A lone tryptophan, set in a strand among phenylalanines and bordered by acidic loops, marked the binding site on the target, a CVNH domain-containing protein from Rhizobiaceae.

The target sequence was: MRSLALFAACGCVSGVSIAAPTFLDGAYGNAEGCIYAKTGESSGADAFFLLNDEGITTATAYCQFEGTAAKTASGFSIRTRCDAEGEVGPKETVALDRSAMGYTIRFNDGTTWGPLSQCRR

The starting design, a 78-residue helical minibinder, was: VADDAPLTPEEWSTFRRIKMQFLQTLARDPGKRYSLAEAEEILRDVIRENRGLLGSEASAERIVERLERFVRRRMARR

The two are predicted to dock like this:
């Protein structure tokens, strides 16, 4: 429990985040994904992708990141679990491979999404 | 009635791969409106291209049923 009233009253949700440390330098997506990141509104496109520190959002699925991203030679590796409109997948490790084009998301089964460019602003 | 239990990890992998290939095929012609019949034909083609990933007949039936359900829901919202 906080001992100071200011901690209880203000947005001191903590100056220290331990639940979802940032490891990306912003959001990444295709054109539709970056529009969604900016406006909060989906265009309804079938090829919608958004990657950020919390997870991967597509038109039909959300893959929530769990735990801490591990630095790799090509980028990052992180645990995730995808929910595709009620079809819940297993926990798995996903690779986020950096290139000049941005990030490519690579699942263990060989599925790749991307490359995703850094979203402006 | 088909089993409503979650897909196994292997079945999930196949479902995700086929679903994404289907969506990427639709996205190659942005703005085109697909009828349900056209979408189902595309789904069958993608399933055929990935038939080696379907596993047993029972797993294949579950995967295909979930993919067909997904396509019906997706086309109804368009």

All structures and changes in binding described here were computed, and none was measured. Each trial made one mutation in the reference, the best binder up to that point.

The first trial, W12F in helix 1, lowered predicted affinity. The tryptophan had rested against target C82, A84 and the loop from E87 to P90. The phenylalanine variant could not be placed reliably on the target, leaving no new contacts to explain the decline, and W12 stayed.

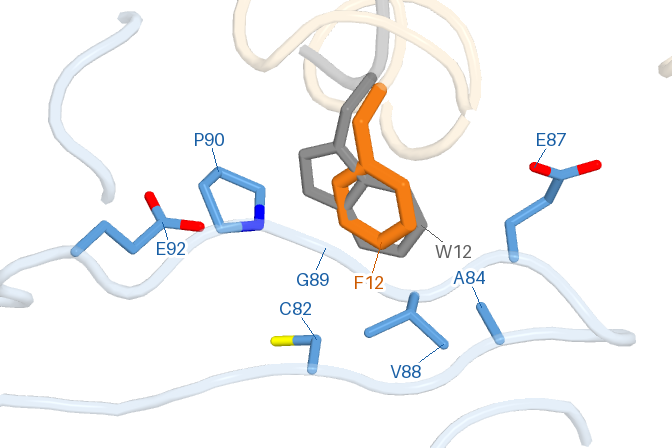
W12F beside target C82, A84 and E87 to P90, with the old side chain gray, the new one orange and target residues blue. Only one of the repeated predictions is pictured each time, with dashes for its possible hydrogen bonds; the description keeps to bonds found in a majority of the models.

S13H, one position along, was predicted to be damaging and was discarded. The serine had lain against target D109 and hydrogen-bonded to it. With histidine the binding geometry was uncertain, so crowding by the larger ring was only a possible cause.

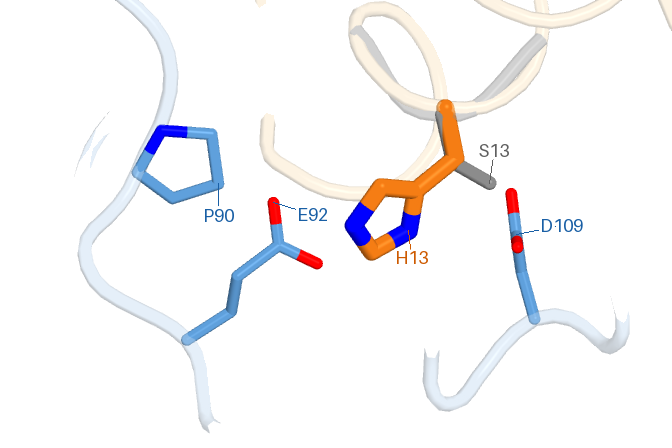
S13H with target P90, E92 and D109.

With K19Q, in helix 1, predicted affinity rose, and the variant became the reference. Glutamine preserved the lysine's hydrogen bond to target T60, while binder M20 gained contact with target T58, and binder A27 with target A47. A shorter, neutral donor may have let the helix settle more closely.

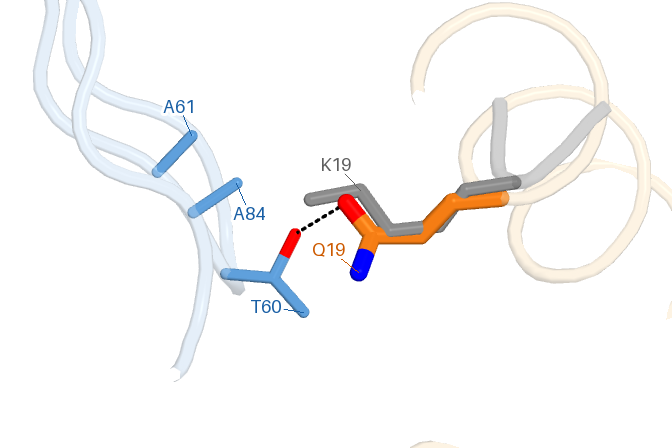
K19Q with target T60, A61 and A84.

F15W, in the same helix, was predicted to be tolerated, with little net change. The larger ring extended the phenylalanine's contact with target E87 to A84 and E85, but target D109 lost its hydrogen bond to binder S13 and its salt bridge to binder R16. Gains and losses perhaps cancelled, and the reference retained F15.

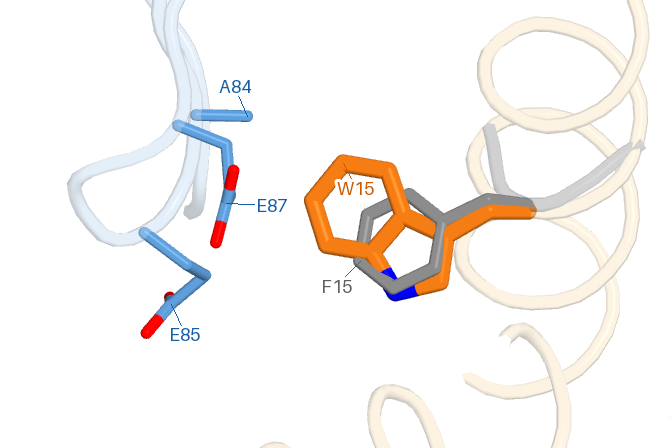
F15W with target A84, E85 and E87.

In helix 3, R66L had a negative predicted effect and was not kept. Leucine still touched target E87 but could not reproduce the arginine's salt bridge to it, and binder P9 and A27 parted from target P90 and A47. A new hydrogen bond from binder R73 to the backbone of target E85 apparently did not compensate.

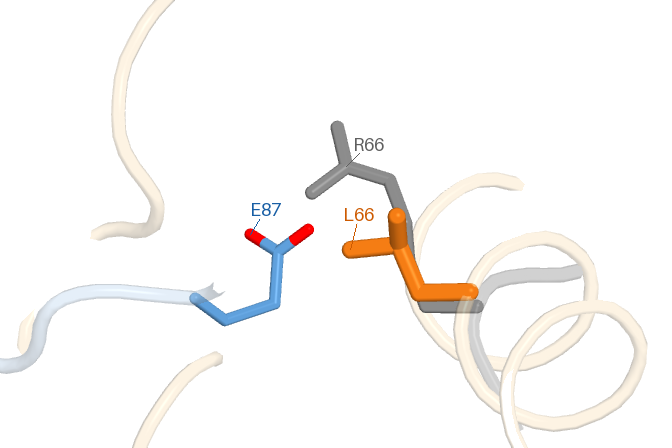
R66L with target E87.

R16G, in helix 1, made predicted affinity fall steeply. The arginine had paired with the target carboxylates E92 and D109 while lying against aromatic F107 and W113. Glycine offers neither charge nor a packing surface and tends to destabilize helices, any of which might explain why no dependable complex emerged. R16 remained.

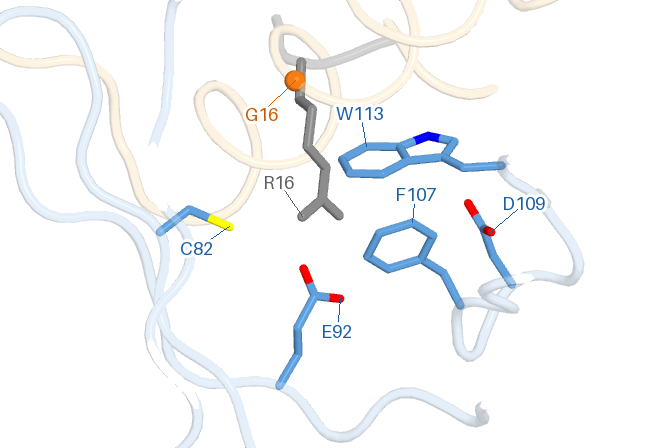
R16G with target C82, E92, F107, D109 and W113.

W12R was far inferior by the score and was set aside. The tryptophan had covered target C82, A84 and E87 to P90, whereas the arginine variant had no well-defined placement. A flexible, charged chain was probably a poor substitute for a ring on this largely nonpolar patch, despite the nearby glutamate.

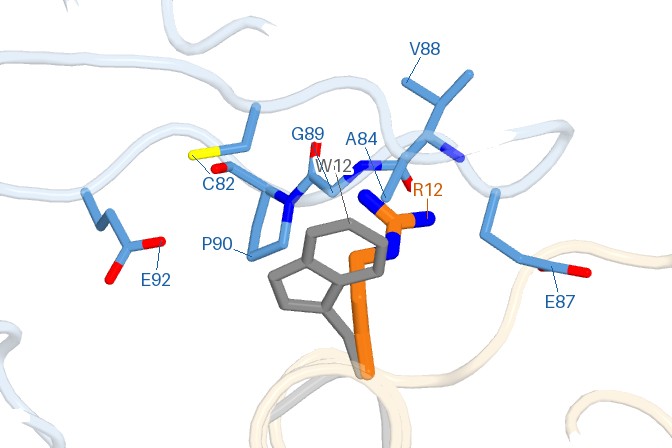
W12R laid onto the earlier design's pose, with target C82, A84 and E87 to P90.

Farther along helix 1, A27E was predicted to be severely damaging, and the alanine was retained. Its methyl group had met target A47. The variant's position on the target was unresolved, but a longer, negative side chain could have crowded this spot or been repelled by target D46.

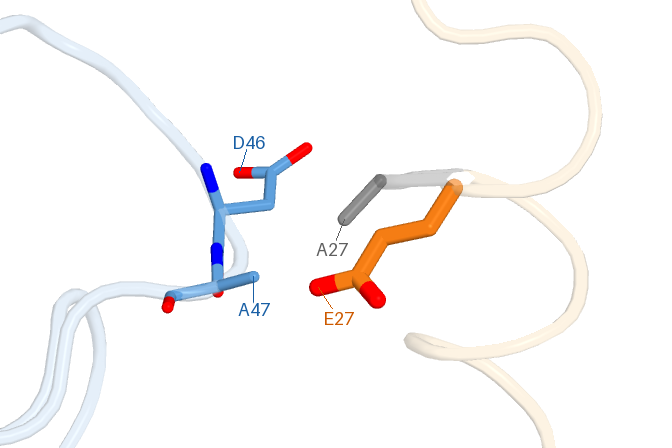
A27E with target D46 and A47.

F70G, in helix 3, left predicted affinity about the same. The ring had leaned on target T60 and E85, while glycine only grazed E85. Elsewhere, binder F15, Q19 and L23 gained packing, P9 and M20 lost some, and R17 lost a hydrogen bond to target T111. This rearrangement may have offset the missing ring. The reference kept F70.

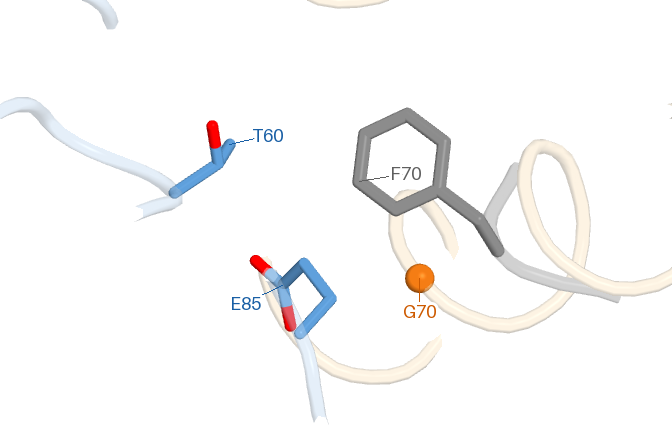
F70G with target T60 and E85.

W12F was then tried in the reference carrying Q19, where predicted affinity increased and the mutation was adopted. Phenylalanine reached the same target residues as tryptophan: C82, A84 and E87 to P90. Binder L7 now met target E87 and binder F15 met target A84, although binder S13 and R16 lost their polar links to target D109. The smaller ring may have allowed its neighbours to approach. Only K19Q distinguished this variant from that of the first trial, so the predicted value of W12F appeared to depend on position 19.

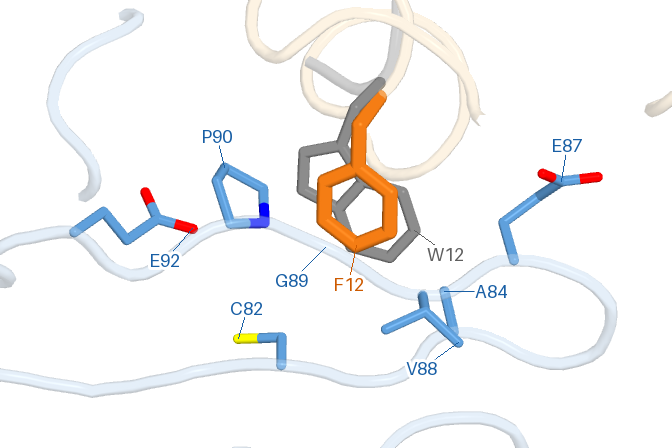
W12F with target C82, A84, E87 to P90 and E92.

M20Q, in helix 1, was predicted to be advantageous and was carried forward. Methionine had sat against target F49, T58 and W113. Glutamine stayed against W113 and hydrogen-bonded to target T58 and T60, while binder Q24 took up contact with F49. An amide plausibly suited this border between aromatic rings and threonine hydroxyls.

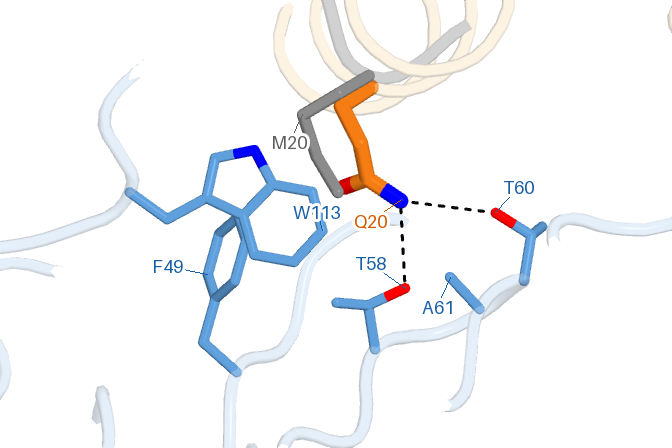
M20Q with target F49, T58, T60 and W113.

For L26Y, also in helix 1, the predicted effect was strongly negative, and leucine stayed. Both side chains lay against target D46 and no other contact changed, so the contacts did not explain the loss.

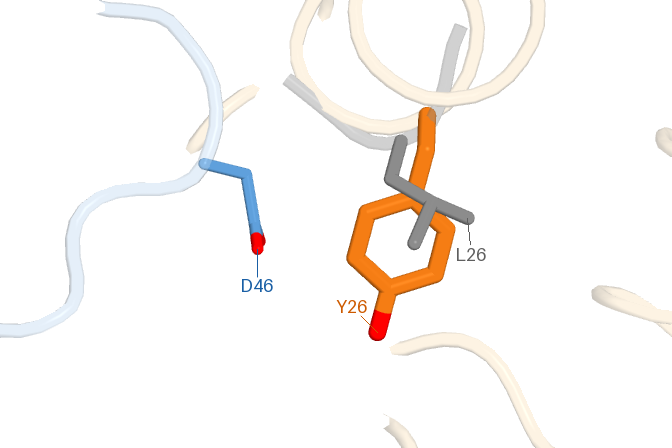
L26Y with target D46.

Q24M, a helical turn beyond position 20, was superior by the score and entered the reference. Glutamine had touched target F49, and methionine reached both F49 and A47. Its flexible, nonpolar chain was probably a better match for a phenyl ring and a methyl group.

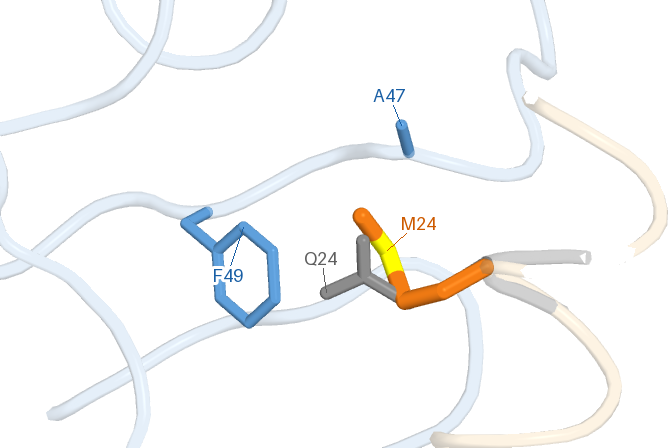
Q24M with target A47 and F49.

Q19K restored the original lysine, and predicted affinity decreased sharply. Lysine maintained the hydrogen bond to target T60 and even added packing against it, but binder F15 lost contact with target A84. These small shifts hardly accounted for so large a drop, which may have reflected the cost of partly burying a charge. Q19 was retained.

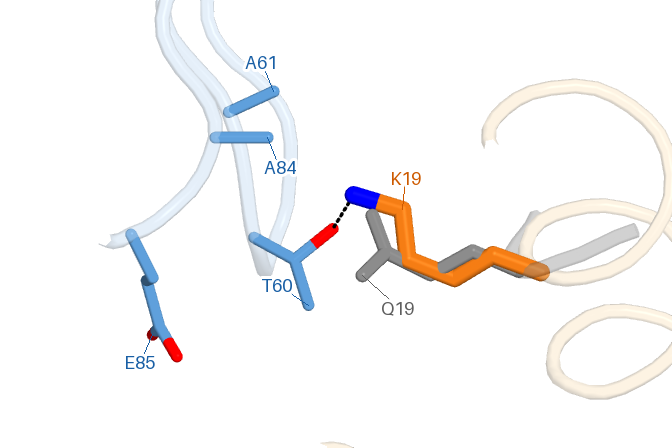
Q19K with target T60, A61, A84 and E85.

F15R was predicted to be highly damaging and was rejected. Phenylalanine had bridged target A84 and E87, whereas arginine lay against E85 without forming a salt bridge. Binder R77 lost its own salt bridge to E85, and binder S13 and L23 drew away from target D109 and T60, although binder R17 gained a hydrogen bond to the D109 backbone. Since tryptophan had been tolerated, this position seemed to favor a ring despite its acidic surroundings.

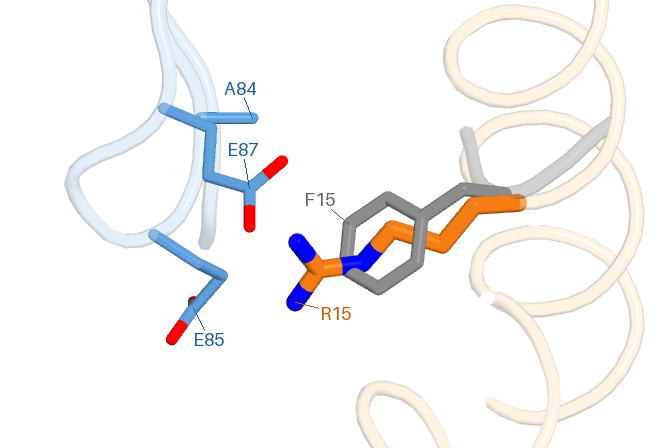
F15R with target A84, E85 and E87.

After R74V, in helix 3, predicted affinity fell, and the reference was unchanged. Arginine had formed a salt bridge with target D46, while the short, neutral valine made no persistent contact. Loss of that charge pair was the likeliest cause.

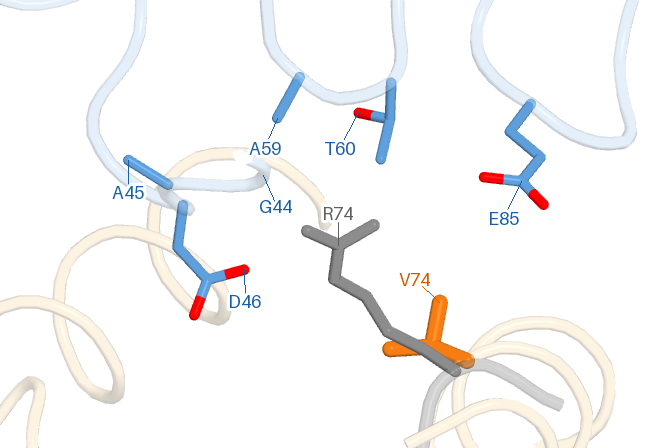
R74V with target G44, A45, D46, A59, T60 and E85.

The best design overall combined W12F, K19Q, M20Q and Q24M. Its interface was modelled with confidence, and its predicted affinity was far above that of the starting design.

Its sequence was: VADDAPLTPEEFSTFRRIQQQFLMTLARDPGKRYSLAEAEEILRDVIRENRGLLGSEASAERIVERLERFVRRRMARR

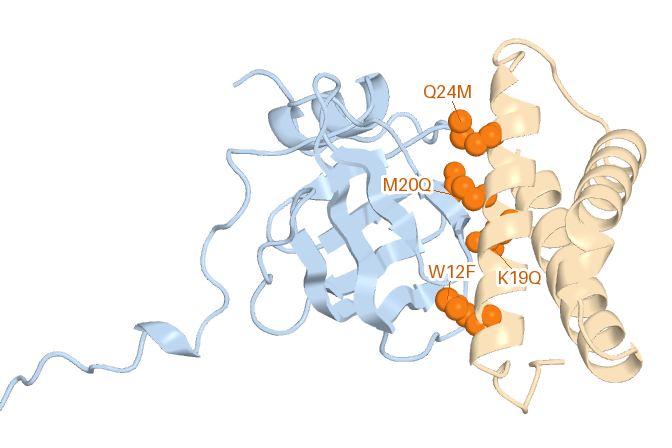
The whole final complex, with the target pale blue, the binder pale orange and the side chains that differ from the start as orange spheres.

Taken together, the predictions favored a binder whose first helix carried most of the interface. Aromatic rings suited binder positions 12 and 15, against target A84 and the adjoining loop, with phenylalanine preferred at 12 once Q19 was present. Arginine at 16 joined a salt bridge to target E92 with packing on F107 and W113. Neutral glutamine was favored at 19, facing target T60, and at 20, although in the final model Q20 rested on target F49 and W113 without its earlier hydrogen bonds. Methionine at 24, leucine at 26 and a small alanine at 27 fitted the target surface formed by D46, A47 and F49. From helix 3, arginines at 66 and 74 supplied useful salt bridges to target E87 and D46, whereas the ring at 70 appeared dispensable.

The predictions disfavored removing the arginines at 16, 66 or 74, and likewise the bulkier histidine at 13, tyrosine at 26 and glutamate at 27. Acidic as the site was, they also disfavored positive charge at 12, 15 and 19, and supported it where a side chain could pair directly with a target carboxylate.